# Reading a Helical Minibinder Against a Bacterial EIIA Domain

The most distinctive feature of this site is a histidine on a strand, with an arginine from a neighboring helix close by. The target is a PTS EIIA type-2 domain-containing protein from Gammaproteobacteria; domains of this family pass phosphoryl groups along during bacterial sugar uptake. The binder is an 83-residue helical minibinder.

Target sequence: MHLLDLLSPGRVLAPGPIPGKKRLLEKASALLAEGNPEVERAVFDSLVGRERLGSTGLGHGVAIPHGRSPKVGTAIGTFLRLSEPVDFGSPDGMPVDLVFALVVPEHFSSQHLMLLSQLAEMFGDANFRDELRAAGDSAALHGLLSDWQASHPEAH

Starting binder sequence: MKLSEKYKIIKRFFKNKKLSIDEFLEFADSFDFDEEQRKFYEHLKKAYPANGKDNEEFYKYFRFIFLELMYSYLEEEEKKKKQ

Predicted structure:
């Protein structure tokens, strides 16, 4: 499973202001559900359930909200560059403006950790974070994410 | 020691850093991970090597992923109890 397989251009956005963590998780859930209200509710519950155990903030303004849901058949991701940072309870105290939300099927247990590790590696690159913040629009954001995946292939 | 108690010790380590990285890894190595969890943990150590360096990048990224491994393990233990 490649990170780019998780994203479509319609799920890579630079949206306007989002007024808080709950609304951010709601927005992410709507995108991950692709218009299906039952999936949207299930995904939201999964993301919130994981957040209750501890913030999914990585640091440096990055969050990777994630969860497992029986309502999804494959791993699905969405990327949001926020116009105004949102308090996410991150361990370094920084509010987040780079958000990669991920939902996986219930049976996708141990393999989701590899996806999270790849995301942490990608967002751990300070130059890459700077490129994402400087990107002109959502198409540029998608291109940057695609180029990262091309230079960091995963084993099968 | 229960897995949930081990998880709390791990969280405290990353919060206040009372153990060295080597002491922490020795503690983490002692966990009774299953085969797939062990494989992932060993991969994580290669990705964020503790070559005698104390650095902010290791503490942020290793911590994030290791806590997710622990959380995943706690979820699997919870599911076993309900079956």
């Amino acid at each position: 499973m490649h990170l780019l397989d998780l994203l479509s251009p319609g799920r890579v956005l630079a949206p306007g202001p989002i007024p808080g963590k709950k609304r951010l998780l709601e927005k992410a859930s709507a995108l991950l559900a692709e218009g299906n209200p039952e999936v949207e509710r299930a995904v939201f519950d999964s993301l919130v359930g994981r957040e209750r155990l501890g913030s999914t903030g990585l640091g440096h303004g990055v969050a990777i909200p994630h969860g497992r849901s029986p309502k999804v058949g494959t791993a699905i991701g969405t990327f949001l560059r926020l116009s105004e940072p949102v308090d996410f309870g991150s361990p370094d105290g920084m509010p987040v403006d780079l958000v990669f939300a991920l939902v996986v099927p219930e049976h996708f247990s141990s393999q989701h950790l590899m996806l999270l590790s790849q995301l942490a590696e990608m967002f751990g690159d300070a130059n890459f974070r700077d490129e994402l913040r400087a990107a002109g629009d959502s198409a540029a954001l998608h291109g940057l994410l695609s180029d990262w995946q091309a230079s960091h292939p995963e084993a099968h | 020691m229960k897995l949930s108690e081990k998880y709390k010790i791990i969280k405290r380590f990353f919060k206040n850093k009372k153990l060295s990285i080597d002491e922490f890894l020795e503690f983490a190595d002692s966990f009774d991970f299953d085969e797939e969890q062990r494989k992932f943990y060993e991969h994580l150590k290669k990705a964020y090597p503790a070559n005698g360096k104390d650095n902010e990048e290791f503490y942020k990224y290793f911590r994030f992923i290791f806590l997710e491994l622990m959380y995943s393990y706690l979820e699997e233990e919870e599911k076993k109890k309900k079956q």

The histidine is target His66 and the arginine is target Arg50. In the starting model, binder Glu68, on helix 4, forms a salt bridge with Arg50 and a hydrogen bond with His66. Further along the same helix, binder Phe64 packs against target Thr56, Leu58 and Ile64, while binder Glu75 and Glu76 pair with target Arg68. Binder helix 3 adds Phe40, which lies against target Leu113, Met114 and Ser117.

Structures and binding effects alike are computed by a model; nothing here is measured. Each candidate is compared with the template, the best design so far, and replaces it only if it is predicted to bind better.

## Helix 4 beside His66

Phe64→Ala + Glu68→Asp may render the binder less potent than the template at binding the target, by prediction. In the template, Phe64 fills a mostly hydrophobic patch and Glu68 serves Arg50 and His66. The model does not settle on a placement for either new side chain. Alanine removes the aromatic ring, and aspartate keeps the charge on a shorter side chain, so lost reach is a plausible factor. The pair does not show which change matters more. The template stays.

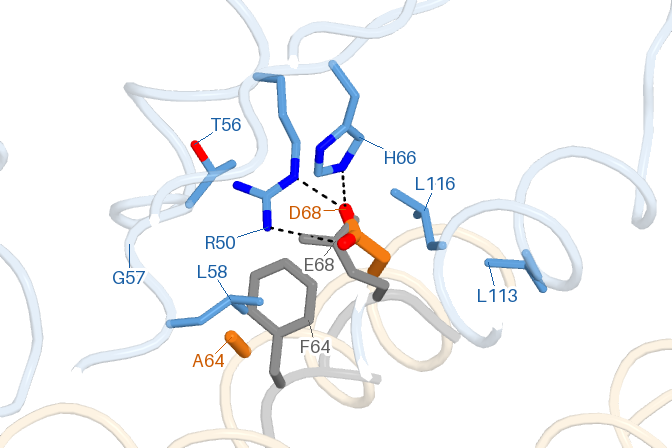
Close-up of Phe64→Ala and Glu68→Asp, with the old side chains gray, the new ones orange and target residues including Arg50, Leu58 and His66 blue. The close-ups each come from a single predicted structure, whose polar contacts are dashed; only those that persist from model to model count as bonds in the text.

Taken on its own, the pair Arg63→Met + Glu68→Lys is predicted to disfavor binding strongly. Binder Arg63, on helix 4, only grazes target Pro91 in the template, whereas Glu68 holds a salt bridge. Neither replacement has a reliable modelled position. Lysine puts a positive charge where the template's negative one faces Arg50, so repulsion is a likely contributor. The template is unchanged.

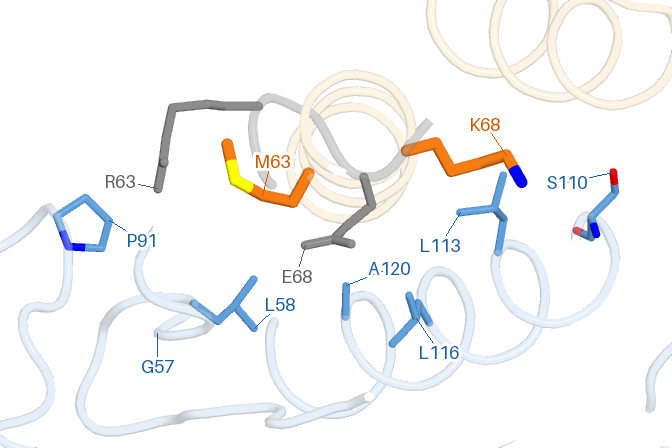
Arg63→Met and Glu68→Lys, with the variant laid onto the earlier design's pose, near target Leu58, Pro91 and Leu113.

## The edge near His60 and Pro91

In our computational screen, Glu57→Ala + Arg63→Ile is predicted to weaken binding. Both binder residues sit on helix 4 and touch the target lightly: Glu57 near His60 and Gly124, Arg63 near Pro91. Both replacements lose even that. Elsewhere, binder Ser72 gains packing on target Phe108 while Phe40 loses Ser117. These are small shifts, and they do not fully explain the result. The template carries on.

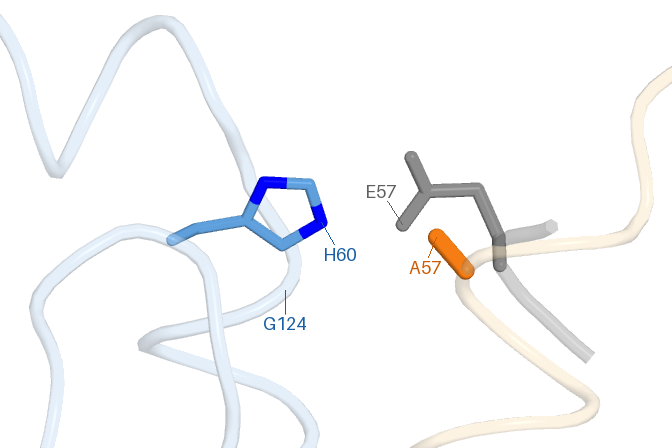
Close-up of Glu57→Ala beside target His60 and Gly124.

Glu36→Asp + Glu68→Lys may render the binder far less potent than the template at binding the target, according to the model. Binder Glu36, on helix 3, makes only slight contact with target Ser110, and its replacement keeps the negative charge. Glu68 again gives way to a positive side chain facing Arg50, which probably costs more, although the pair does not isolate it. Neither new residue is confidently placed. The template holds.

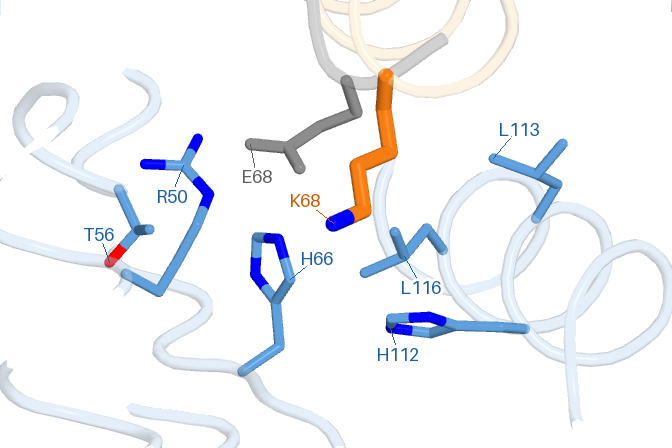
Close-up of Glu68→Lys near target Arg50, His66 and Leu116.

Taken on its own, the pair Lys60→Leu + Phe64→Asn is predicted to disfavor binding. In the template, binder Lys60 packs on target His60 and forms a salt bridge with target Asp92, and Phe64 covers Thr56, Leu58 and Ile64. Leucine cannot pair with an acid, and asparagine brings polarity in place of an aromatic ring. Either loss could contribute, and the model gives no dependable contacts for the new side chains. The template remains in place.

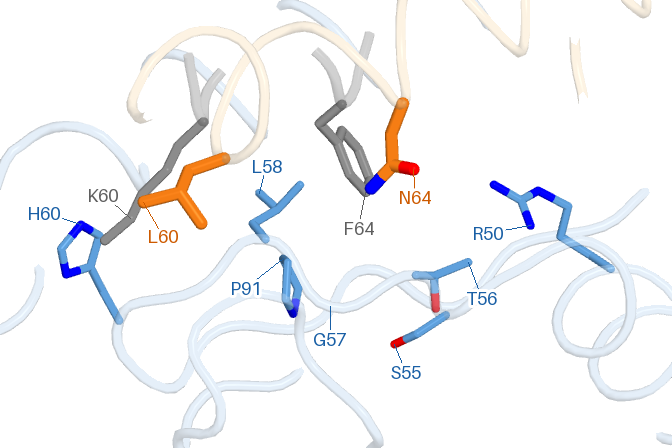
Close-up of Lys60→Leu and Phe64→Asn among target Leu58, His60 and Pro91.

## The arginine pair, Arg50 and Arg68

In our computational screen, Glu68→Lys + Glu76→Gln is predicted to weaken binding greatly. The template uses Glu68 to meet target Arg50 and Glu76 to meet target Arg68. Lysine reverses the first charge and glutamine removes the second, so both substitutions take negative charge away from a basic stretch of the target. That fits the outcome, but the share due to Glu76 is unknown, and the new contacts are unresolved. The template is kept.

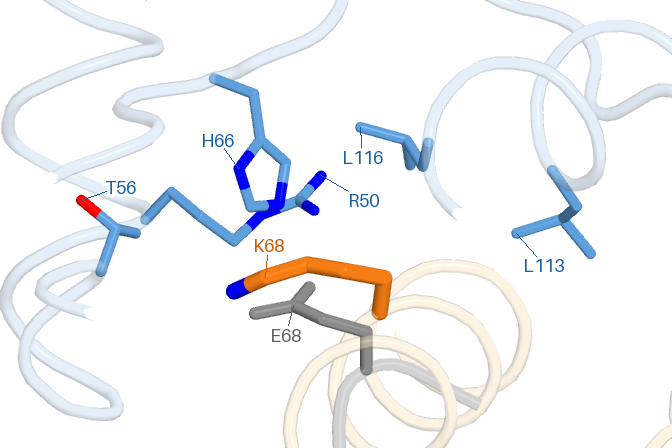
Close-up of Glu68→Lys near target Arg50, His66 and Leu113.

Glu68→Pro + Ser72→Leu may render the binder far less potent than the template at binding the target, the model suggests. Binder Ser72, one turn along helix 4 from Glu68, has only fleeting contact with target Arg68, Ser109, His112 and Leu113. Proline removes the charge used at Arg50 and generally fits poorly within a helix, which may account for much of the loss. With no trustworthy pose, leucine at 72 cannot be judged from this pair. The template stands.

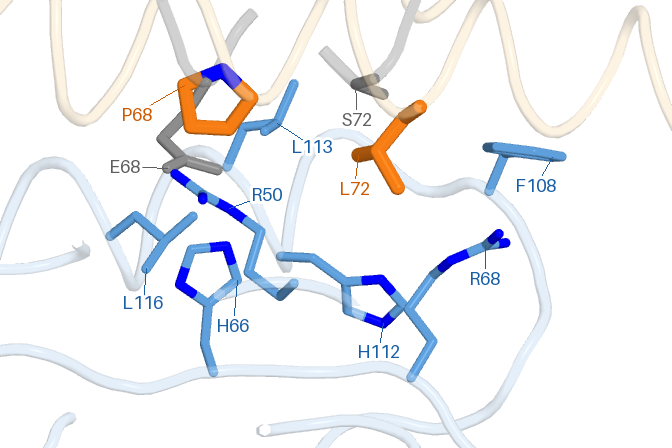
Close-up of Glu68→Pro and Ser72→Leu near target Arg50, His66, Arg68 and Leu113.

## From Leu58 to Gly124

Taken on its own, the pair Tyr61→Phe + Phe64→Asp is predicted to disfavor binding strongly. Binder Tyr61, on helix 4, packs on target Leu58 and Gly124, and phenylalanine keeps its ring while dropping the hydroxyl. Phe64→Asp is the sharper change, setting a charge in a largely hydrophobic patch, and it is the likelier source of trouble. The pair cannot confirm this, and neither side chain is reliably placed. The template continues.

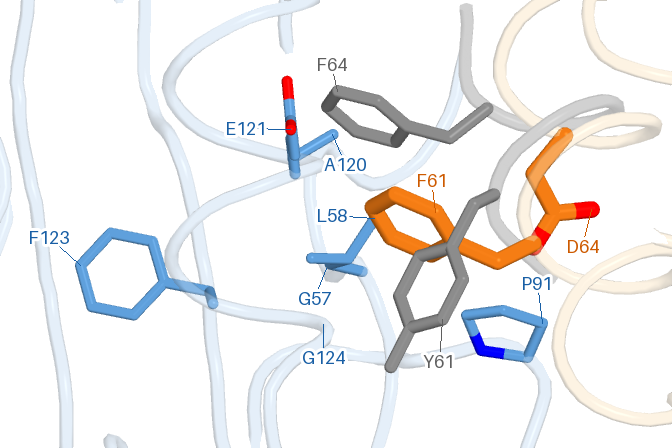
Tyr61→Phe and Phe64→Asp, with the variant laid onto the earlier design's pose, near target Leu58, Pro91 and Gly124.

In our computational screen, Glu68→Met + Glu75→Leu is predicted to weaken binding greatly. Both binder glutamates make salt bridges in the template, Glu68 with target Arg50 and Glu75 with target Arg68. Methionine and leucine are uncharged, so neither can replace those pairings, a reasonable if partial explanation. The model leaves the new contacts uncertain. The template is retained.

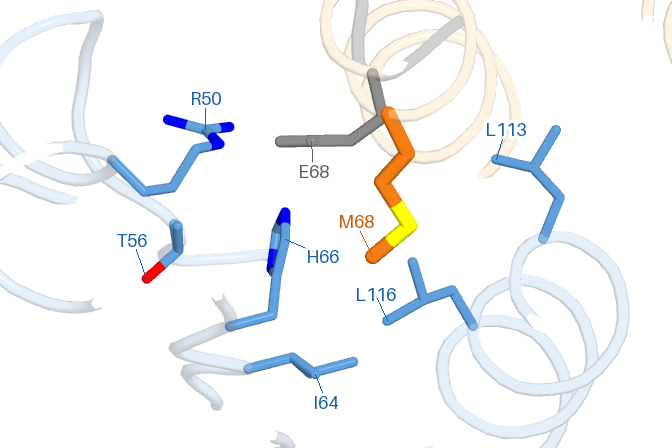
Close-up of Glu68→Met near target Arg50, Ile64, His66 and Leu116.

Tyr61→Ile + Ser72→Leu may render the binder more potent than the template at binding the target, by prediction. Isoleucine touches target Leu58, Ala120 and Gly124 only lightly, less than tyrosine did. Leucine at 72, by contrast, now packs on target Ser109 and Leu113, where serine had little hold. Binder Ile65 loses target Leu116. The added hydrophobic contact at 72 may help, but the two effects are not separated. Both substitutions are carried forward, and this candidate becomes the template.

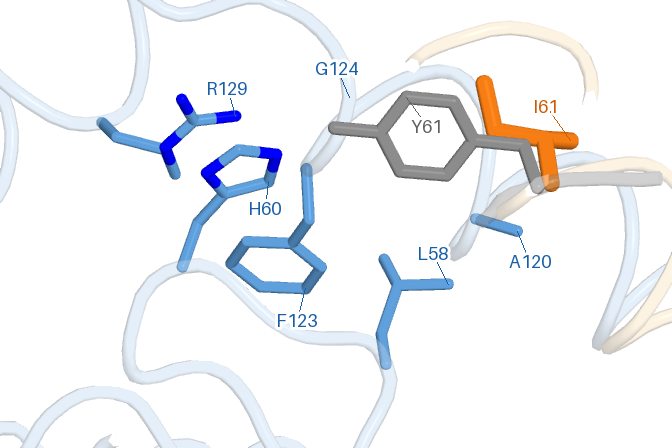
Close-up of Tyr61→Ile near target Leu58, Ala120 and Gly124.

## The outer contacts at Leu53, Glu106 and Arg129

Taken on its own, the pair Lys11→Val + Lys79→Asp is predicted to disfavor binding. Binder Lys11, on helix 1, brushes target Leu53. Lys79, near the end of helix 4, forms a salt bridge with target Glu106 despite lying close to the like-charged Arg68. Both replacements lose steady contact, and Glu76 loses its pairing with Arg68. Aspartate cannot pair with Glu106, which may explain part of the drop. The template stays as it was.

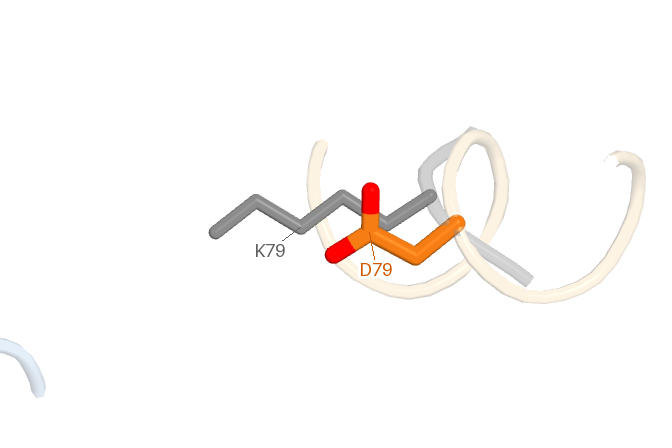
Close-up of Lys79→Asp, with the old binder laid onto the new pose and no target residue close enough to be drawn.

In our computational screen, Glu57→Tyr + Arg63→Leu is predicted to weaken binding. In the current template, Glu57 hydrogen-bonds to target His60 and forms a salt bridge with target Arg129. Tyrosine packs on His60 and Gly124 and hydrogen-bonds to the backbone of target Phe123, but it cannot replace the charge pairing, a likely cost. Leucine at 63 has no steady contact, and binder Lys60 loses its salt bridge with Asp92. Gains by Lys11 and Glu36 evidently do not compensate in the prediction. The template is not replaced.

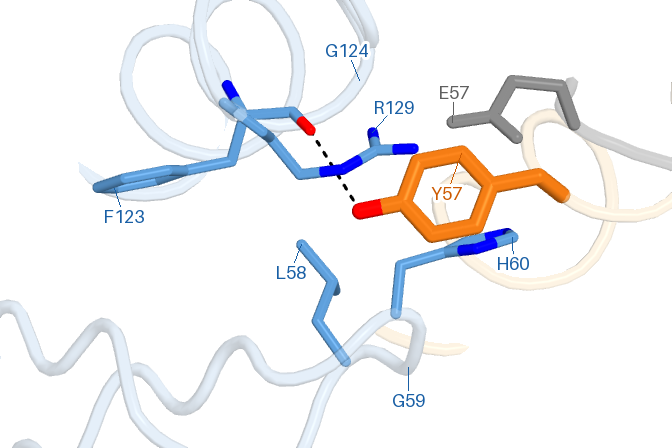
Close-up of Glu57→Tyr near target His60, Phe123, Gly124 and Arg129.

## The hydrophobic face around Leu113

Phe64→Met + Leu69→Tyr may render the binder far less potent than the template at binding the target, the computation indicates. Phe64 packs on target Thr56, Leu58, Ile64 and Ala120, and binder Leu69, also on helix 4, packs on target Leu113. Methionine stays hydrophobic but lacks the ring, while tyrosine is bulkier and more polar than leucine. Either could hurt, and with no firm placement the contacts cannot decide between them. The template survives.

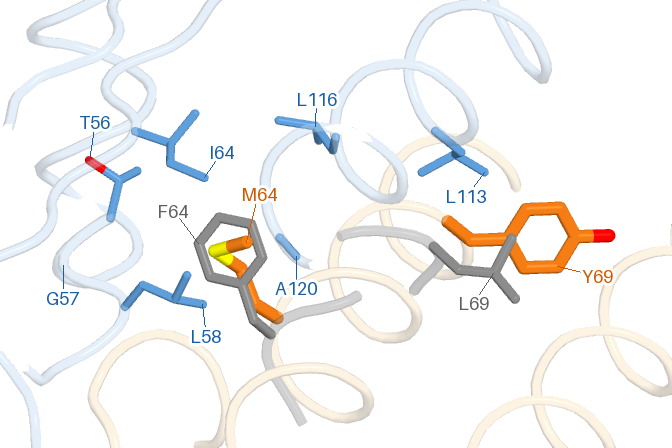
Close-up of Phe64→Met and Leu69→Tyr near target Leu58, Ile64 and Leu113.

Taken on its own, the pair Glu68→Ile + Tyr71→Ala is predicted to disfavor binding. Isoleucine still packs on target His66 and Leu116 and adds Leu113, but the salt bridge with Arg50 and the hydrogen bond to His66 are gone. Binder Tyr71, on helix 4, packs on Arg50 and Leu53 and hydrogen-bonds to the backbone of Leu53; alanine keeps only some packing on Arg50. Extra greasy contact seemingly does not repay the lost polar ones. The template persists.

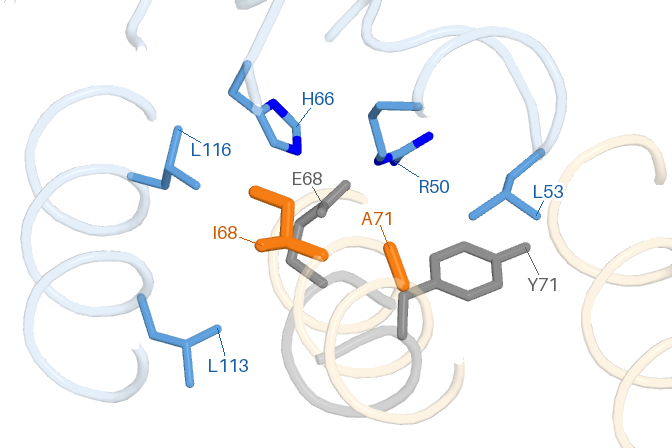
Close-up of Glu68→Ile and Tyr71→Ala near target Arg50, Leu53, His66 and Leu113.

## Helix 1 and the loop that follows

In our computational screen, Lys11→Ala + Leu72→Phe is predicted to leave binding about unchanged. Alanine loses the light touch on Leu53. Phenylalanine, larger than leucine, keeps Ser109 and Leu113 and adds target Arg68 and His112. Binder Tyr7 gains a hydrogen bond to Arg50, but Tyr71 loses its packing there and Lys60 its hydrogen bond to His60. Gains and losses may roughly cancel. The template is left as it is.

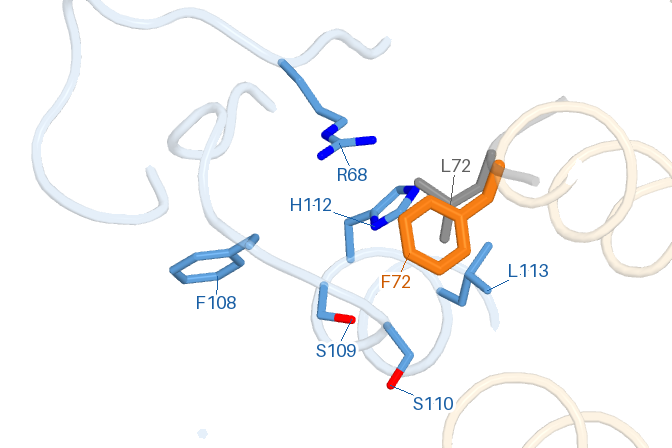
Close-up of Leu72→Phe near target Arg68, Ser109, His112 and Leu113.

Lys17→Pro + Leu25→Ile may render the binder far more potent than the template at binding the target, by prediction. Residue 17 lies in the loop after helix 1, where lysine barely meets target Pro91; proline packs on it. Residue 25, on helix 2, has no steady target contact before or after. Binder Phe14 gains packing on Arg50 and Leu53, while Lys60 loses its salt bridge with Asp92. The new nonpolar contacts may help, but the pair does not divide the credit. Both substitutions are carried forward.

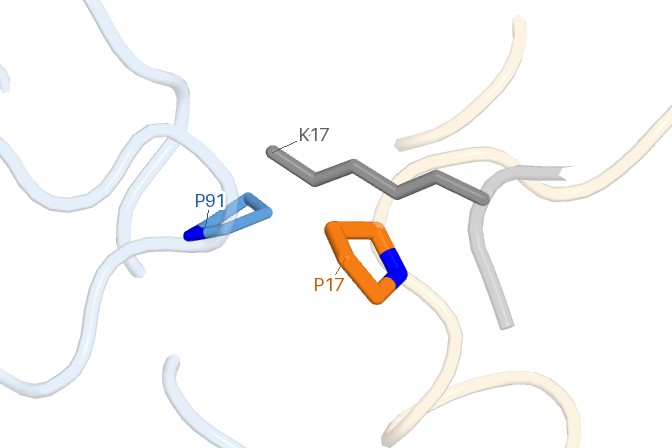
Close-up of Lys17→Pro beside target Pro91, with the old binder laid onto the new pose.

This candidate is the overall best, predicted to bind far better than the starting design. It carries Lys17→Pro, Leu25→Ile, Tyr61→Ile and Ser72→Leu.

Final binder sequence: MKLSEKYKIIKRFFKNPKLSIDEFIEFADSFDFDEEQRKFYEHLKKAYPANGKDNEEFYKIFRFIFLELMYLYLEEEEKKKKQ

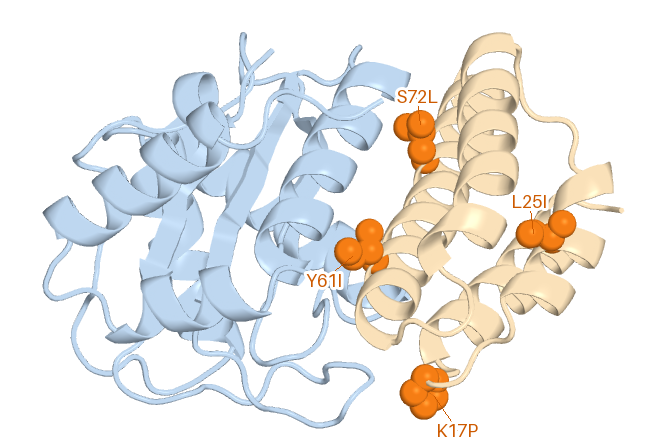
The whole final complex, with the target pale blue, the binder pale orange and the side chains that differ from the start shown as orange spheres.

## What this target wants from a binder

The predictions favor a helix 4 that brings negative charge to the target's arginines and hydrophobic side chains to the surfaces between them. Position 68 gives the most consistent lesson: aspartate, lysine, proline, methionine and isoleucine all appear only in candidates predicted to be worse. Glutamate combines charge with enough reach for Arg50 and His66, though every test there came with a second substitution. Glutamates at 75 and 76 pair with Arg68 and look worth keeping, on thinner evidence.

Position 64 favors phenylalanine. Alanine, asparagine, aspartate and methionine all lack its aromatic ring, and all sit in losing pairs. Leucine at 69 and tyrosine at 71 also appear worth preserving, each on the strength of one paired test. At 72, a hydrophobic side chain suits Ser109 and Leu113; phenylalanine reaches further than leucine with no predicted gain. Isoleucine at 61 is acceptable in the best design, but its own effect is unproven.

At the edges, the predictions favor glutamate at 57, near His60 and Arg129, and lysine at 79, near Glu106. Lysine at 60 suits the surroundings of Asp92, although the best design does without that salt bridge. Proline at 17, against Pro91, and phenylalanine at 14, against Arg50 and Leu53, belong to the strongest prediction. What to avoid is most clearly positive charge at 68, and, more tentatively, polar or charged replacements at 64.